The target is a putative pre-16S rRNA nuclease from Novosphingobium aromaticivorans.

Target sequence: MITQSALEMRDALAEGGSLIGLDTGTKTIGVALCDREWRFATAGTTIRRTKFAADKAQIRAIVAERGVKGIVIGLPLNMDGSESPRSQGARAMARNLEDLGLPILLWDERWTTQAAERAMIEQDFSRAKRAERIDSHAAALILQGAIDALAGSAF

Starting minibinder: QPVSREELREARQLNLLAVRLLFAQVRRLLRSAEAGSPATREAIRRRLRAVRNKLRRYPDFFGPEEPREYRRLVRAAQ

All structures and binding outcomes here are computed predictions, and none has been measured.

What happens when the binder's first helix takes the swap Ala11 to Val?

Predicted affinity falls. Ala11 rests against target Phe40, and the Val variant cannot be placed with confidence. A branched side chain may be too bulky for this spot.

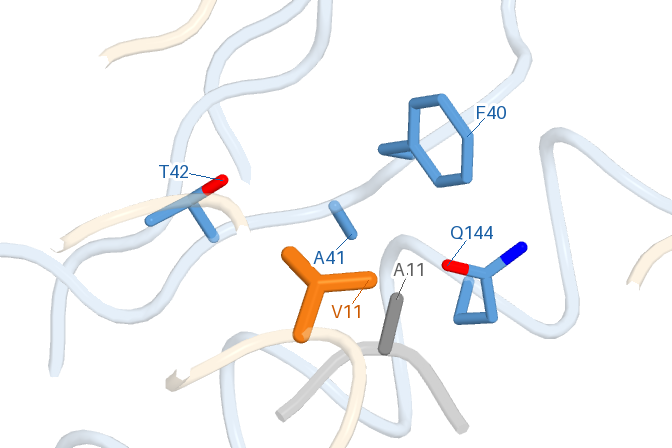
Ala11 to Val, with the old side chain gray, the new one orange, and target Phe40, Ala41, Thr42 and Gln144 blue. The close-ups each come from a single predicted structure, whose polar contacts are dashed; the text goes by what most predictions agree on, which may be fewer bonds.

How does Leu17 to Ile, further along that helix, compare with the working design, the best so far?

It comes out about level and is not kept. Leu17 touches target Ala119 and Leu141, whereas Ile meets target Asp124 in a shifted pose. New contacts at the binder's N-terminus may offset those lost.

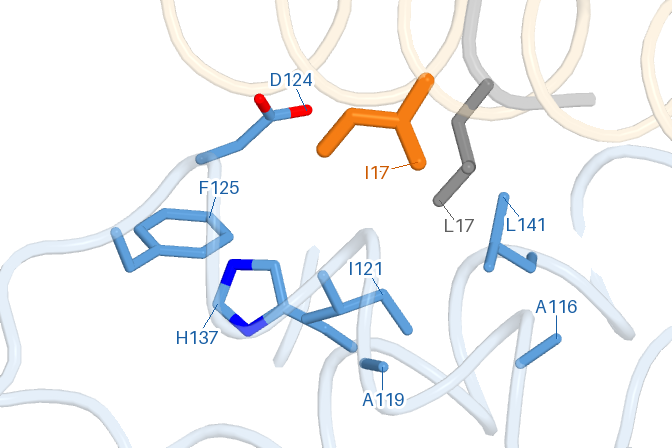
Leu17 to Ile, with target Ala119, Asp124 and Leu141.

What does Lys54 to Asn do in the second helix?

It comes out behind in the prediction, with no reliable pose. Lys54 forms a salt bridge with target Asp148, which the shorter, neutral Asn cannot replace, so the charge pair probably matters.

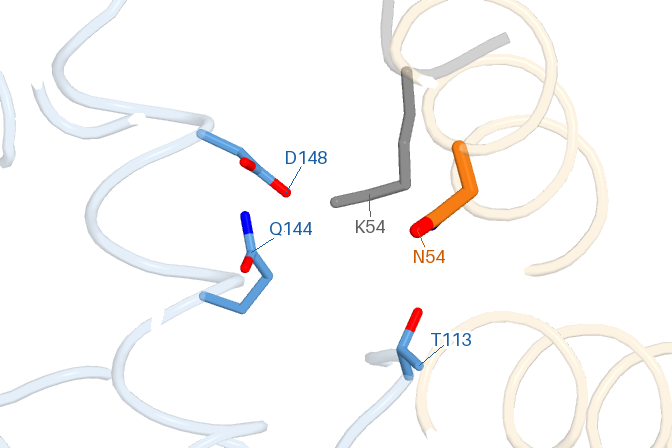
Lys54 to Asn, with target Gln144 and Asp148.

What if one round combines Ala18 to Tyr, Lys54 to Leu and Phe61 to Ile?

Predicted affinity falls, and the pose becomes uncertain. In the working design, Ala18 grazes target Leu141, Lys54 pairs with target Asp148, and loop residue Phe61 lies against target Phe40. Crowding, lost charge or lost aromatic packing could each be responsible.

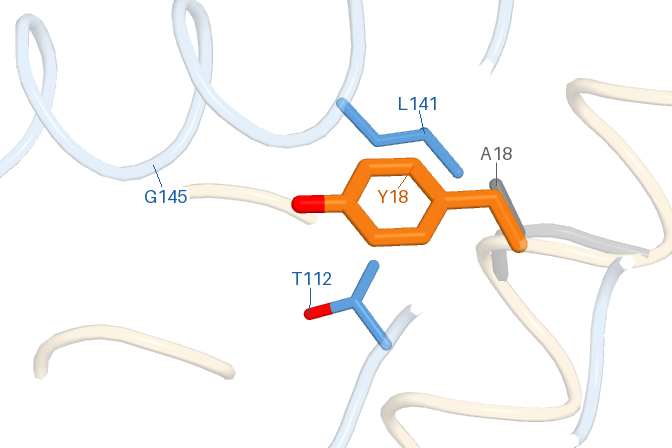
Ala18 to Tyr near target Thr112 and Leu141, with the old binder laid onto the new pose.

How do Leu14 to Tyr, Arg28 to Trp and Lys54 to Ser fare together?

They come out behind, without a dependable pose. On the first helix, Leu14 nestles among target Ala41, Ala140, Leu141 and Gln144, and Arg28 hydrogen-bonds to target Gln114. Large rings may fit poorly, though losing Lys54 could be enough.

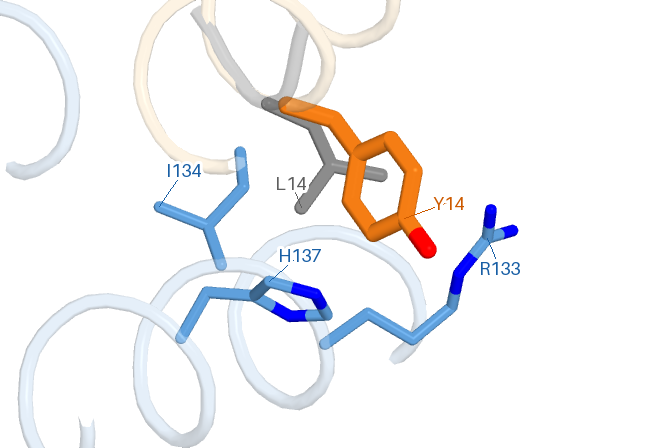
Leu14 to Tyr near target Arg133 and His137, with the old binder laid onto the new pose.

What follows from Gln25 to Asn in the first helix with Tyr58 to His in a loop?

Predicted affinity holds about steady, and neither swap is kept. The pose shifts, moving position 25 from target Trp111 to Ala116. His58 still touches target Phe40 but lacks Tyr's hydrogen bonds to the target's Arg39 backbone and Asp148. Fresh packing on target Thr112 and Thr113 may compensate.

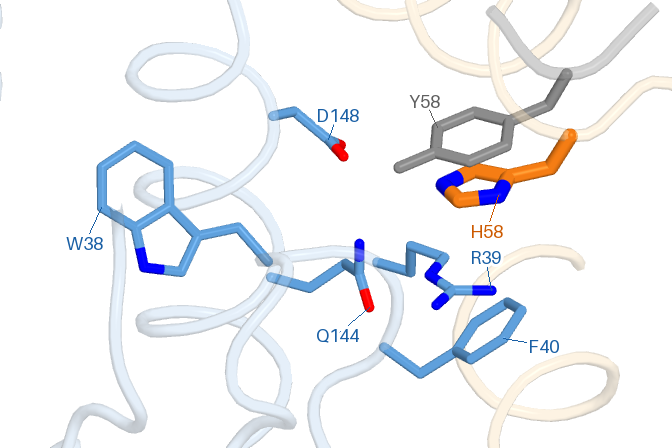
Tyr58 to His, with target Arg39, Phe40 and Asp148.

Where does Arg57 to Trp, in the second helix, leave the binder?

It lands behind in the prediction, its placement uncertain. Arg57 hydrogen-bonds to the backbone of target Trp38 and forms a salt bridge with target Asp148. A rigid, uncharged ring probably cannot fill that double role.

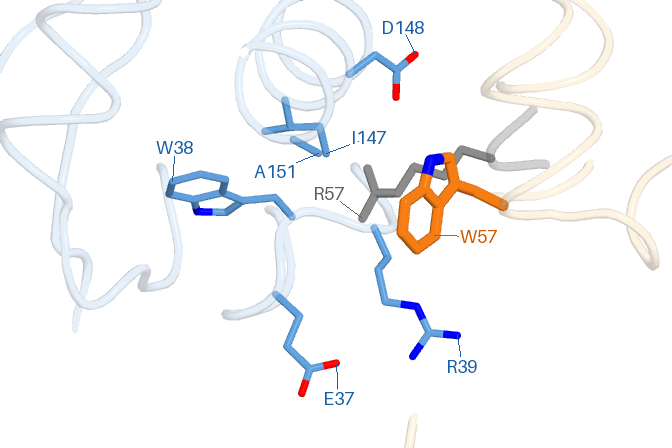
Arg57 to Trp, with target Trp38 and Asp148.

What is the effect of Ala11 to Thr?

Predicted affinity falls, and no trustworthy pose emerges. Thr is more polar than Val but similarly branched, which suggests that size or shape is the trouble beside target Phe40.

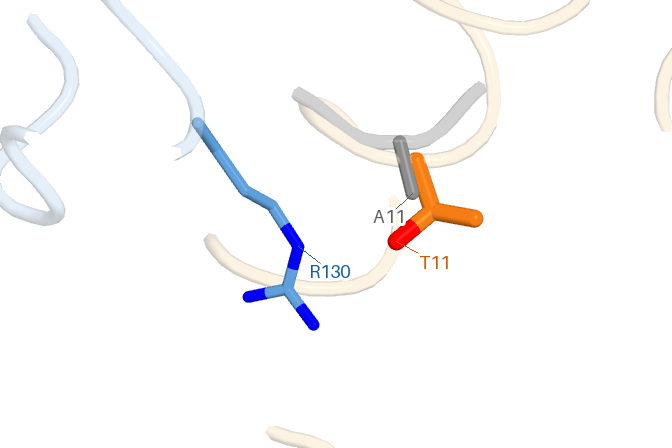
Ala11 to Thr near target Arg130, with the old binder laid onto the new pose.

How does a round pairing Arg28 to Val with Phe61 to Val turn out?

It is roughly a tie, though the pose is doubtful, and the working design stays. The swaps remove a ring from beside target Phe40 and an Arg that bonds to target Gln114 but sits near the like charge of target Arg118. The contacts do not explain the tie.

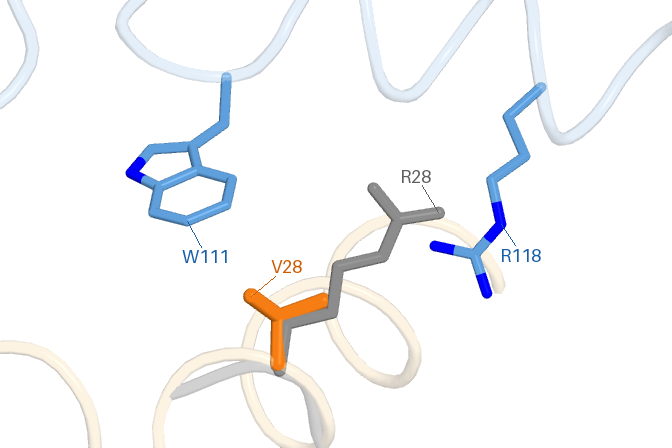
Arg28 to Val near target Trp111 and Arg118, with the old binder laid onto the new pose.

What about Gln1 to Ser at the N-terminus, with Leu21 to Ile and Gln25 to Arg in the first helix?

Predicted affinity rises, and all three enter the working design. Gln25 only packed against target Trp111; Arg also bonds to the target's Arg110 and Trp111 backbone, touches its Gln114 and forms a salt bridge with its Glu117. Position 21 moves from target Trp111 and Ala115 to Glu117 and Met120, and Ser1 gains a backbone hydrogen bond to target Arg39. No single swap can be credited.

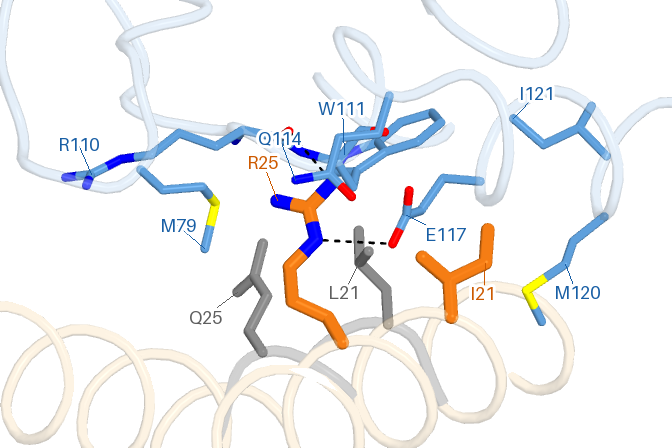
Gln25 to Arg and Leu21 to Ile, with target Arg110, Trp111, Glu117 and Met120.

What comes of Arg20 to Lys and Phe23 to Leu in the first helix, plus Pro67 to Tyr in the third?

The prediction barely moves, so none is kept. Lys preserves Arg20's salt bridge with target Asp124, and positions 23 and 67 make no lasting target contact before or after.

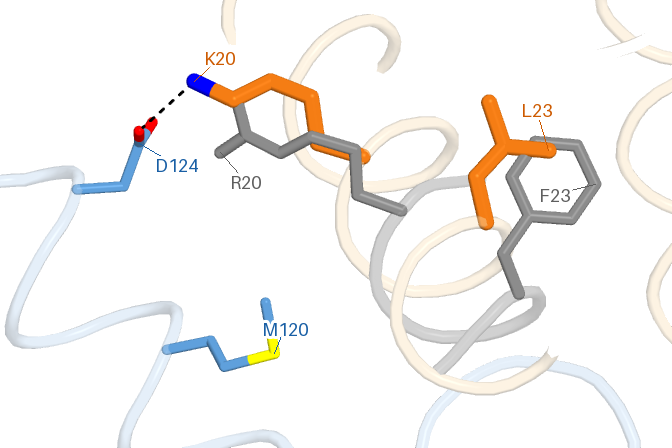
Arg20 to Lys and Phe23 to Leu, with target Met120 and Asp124.

How does the binder respond to Tyr58 to Asn?

Predicted affinity is about unchanged, and Tyr stays. Asn keeps the bond to the target's Arg39 backbone but loses contact with its Phe40, Gln144 and Asp148. In the shifted pose, binder Glu6 pairs with target Arg133, perhaps making up the difference.

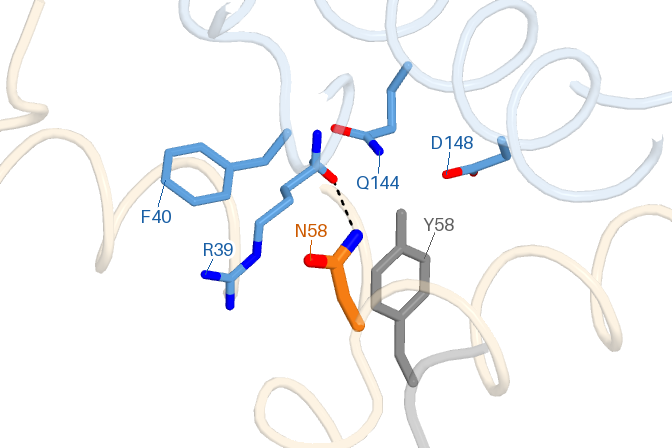
Tyr58 to Asn, with target Arg39, Phe40, Gln144 and Asp148.

What do Ala43 to Leu and Asn53 to Ile do in the second helix?

They come out ahead in the prediction and are carried forward. Neither position had a steady contact; now Leu43 reaches target Met79 and Arg110, and Ile53 lies against target Asp148. The nonpolar side chains probably extend the packed surface, though their separate shares are unknown.

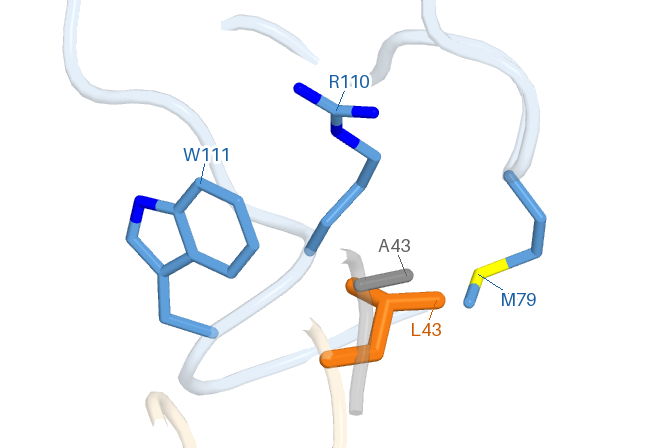
Ala43 to Leu, with target Met79, Arg110 and Trp111.

How does Arg47 to Ile fare on the same helix?

Predicted affinity rises, and Ile joins the working design. It keeps the packing on target Trp111 while giving up a hydrogen bond to the backbone of target Arg110. The two arginines were close in the starting design, so relief of charge repulsion may outweigh the lost bond.

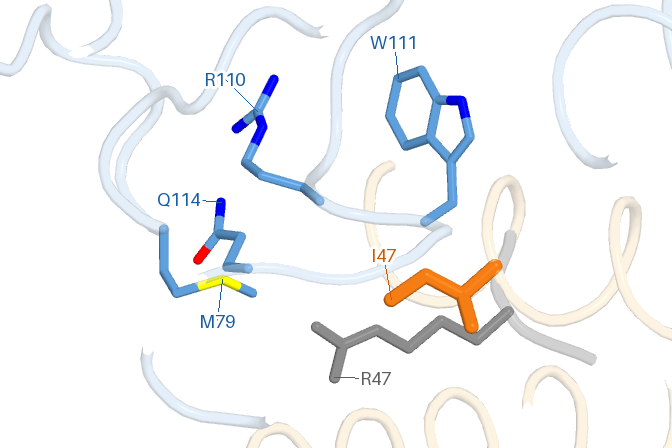
Arg47 to Ile, with target Arg110 and Trp111.

What happens with one swap per helix: Leu22 to His, Leu43 to Ala and Arg68 to Glu?

This round comes out behind. His22 gains a bond to the backbone of target Thr112 but loses Leu's contact with target Trp111. Ala43 no longer reaches target Arg110, and position 68 stays off the interface. Binder Arg25 and Arg28 also lose their salt bridges with target Glu117, a plausible cost that cannot be pinned on one swap.

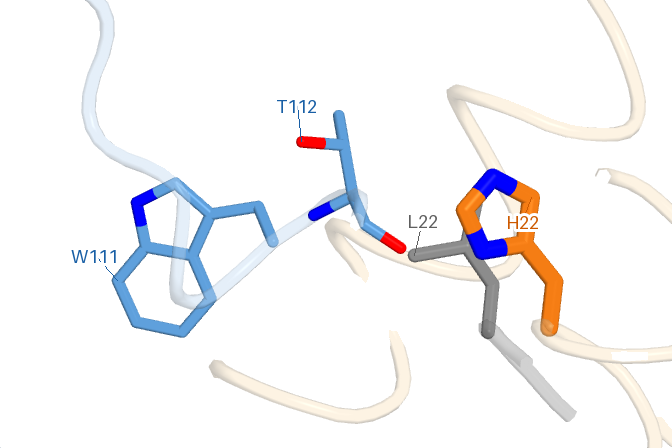
Leu22 to His, with target Trp111 and Thr112.

What does Ile47 to Ala do?

It comes out slightly ahead in the prediction and is kept. Ala gives up Ile's contact with target Trp111, but binder Arg25 now lies against that ring, and binder Arg46 pairs with target Asp108. This suggests that removing Arg47 mattered more than Ile's packing.

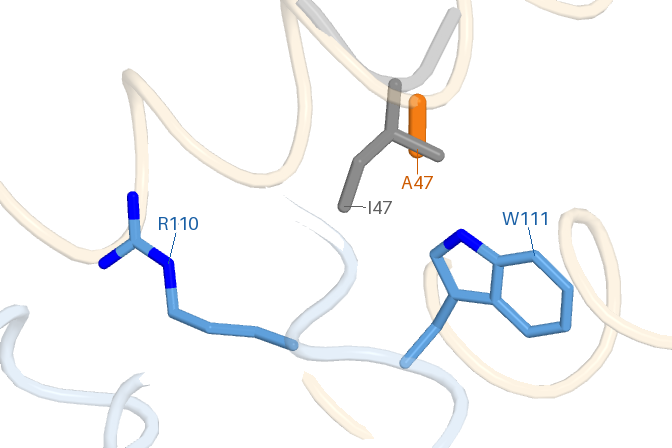
Ile47 to Ala, with target Arg110 and Trp111.

How does Ile21 to Glu compare with the working design?

Predicted affinity falls sharply. Ile21 sits against target Glu117, Met120 and Ile121, while Glu ends up by target Thr113 and Ala115 as the pose shifts. An acid is probably unwelcome in a largely hydrophobic patch bordered by another acid.

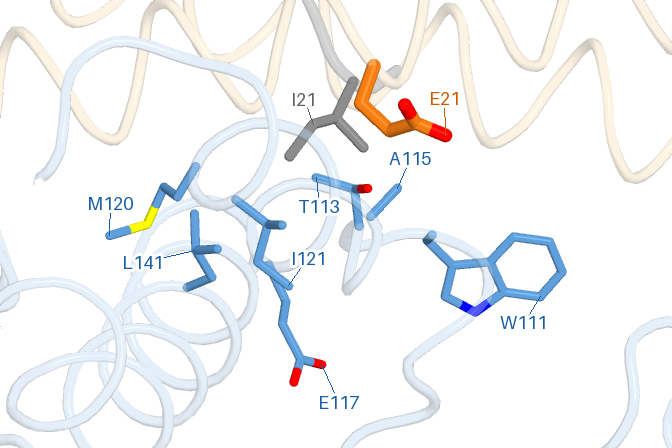
Ile21 to Glu, with target Thr113, Ala115, Glu117, Met120 and Ile121.

What results from Ile21 to Leu and Leu43 to Ala, with Glu34 to Arg in a loop?

The variant comes out far behind in the prediction. Leu21 leaves Ile's patch for target Ala115, Ala116 and Ala119, and binder Arg20 loses its salt bridge with target Asp124. Position 43 trades a light touch on target Met79 and Arg110 for Trp111, while position 34 has no steady contact either way. Shape at position 21 may matter, but this round does not isolate it.

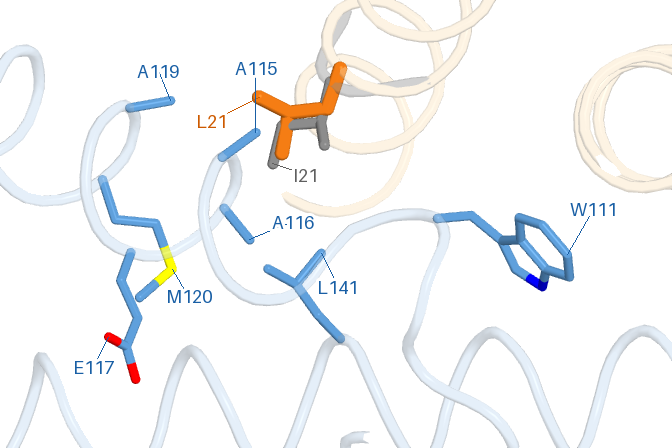
Ile21 to Leu, with target Ala115, Ala116, Ala119 and Met120.

Where do Ala18 to Gly, Arg20 to Lys and Arg46 to Gln leave the binder?

It stays about level, and none is kept. Gly18, like Ala, only brushes target Leu141. Lys20 loses the bridge to target Asp124 and nears the positive target Arg127; Gln46 loses the bridge to target Asp108 but also the like charge beside target Arg110. New salt bridges from binder Glu6 and Glu10 to target Arg130 may balance the losses.

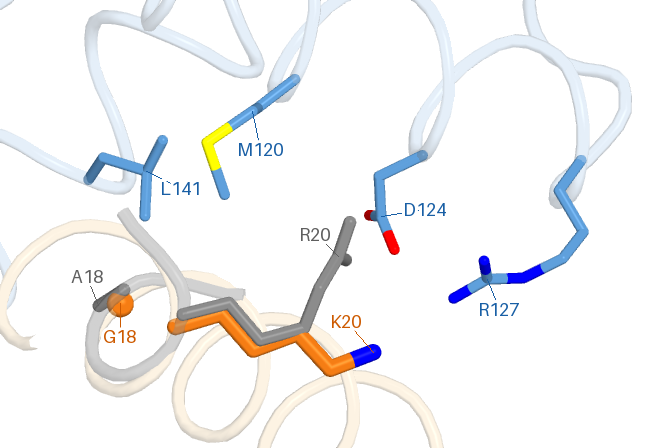
Arg20 to Lys and Ala18 to Gly, with target Asp124, Arg127 and Leu141.

The best design overall carries Gln1 to Ser, Leu21 to Ile, Gln25 to Arg, Ala43 to Leu, Arg47 to Ala and Asn53 to Ile. It comes out far ahead of the start in the prediction, with a confidently modelled interface.

Final sequence: SPVSREELREARQLNLLAVRILFARVRRLLRSAEAGSPATRELIRRALRAVRIKLRRYPDFFGPEEPREYRRLVRAAQ

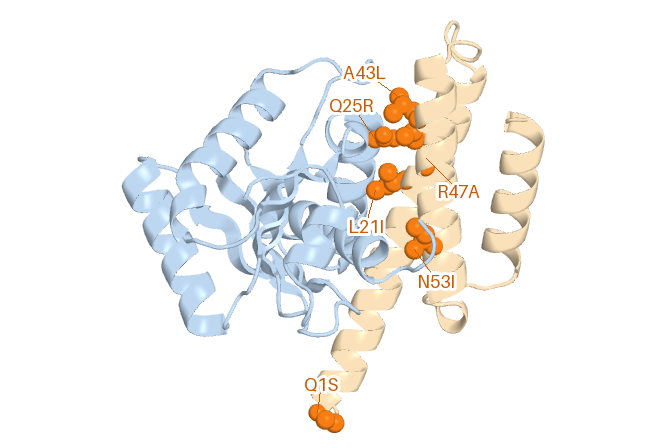
The final complex, with the target pale blue, the binder pale orange and side chains that differ from the start as orange spheres.

Against this target, the predictions favor a small Ala11 beside target Phe40, which binder Leu8, Tyr58 and Phe61 also surround, and positive Lys54 and Arg57 facing target Asp148. They favor hydrophobic Ile21 against target Met120 and Ile121, with Leu14 on target Leu141. Arg25 by target Trp111 and the nonpolar Leu43 and Ile53 are supported only as parts of combined swaps. Binder Arg20, Arg28 and Arg46 meet target Asp124, Glu117 and Asp108, although rounds replacing them, or Tyr58, can come out level. Position 47 does best small and uncharged. The predictions argue against branching at binder position 11, an acid at 21, Arg at 47, and losing the positive charge at 54 or 57.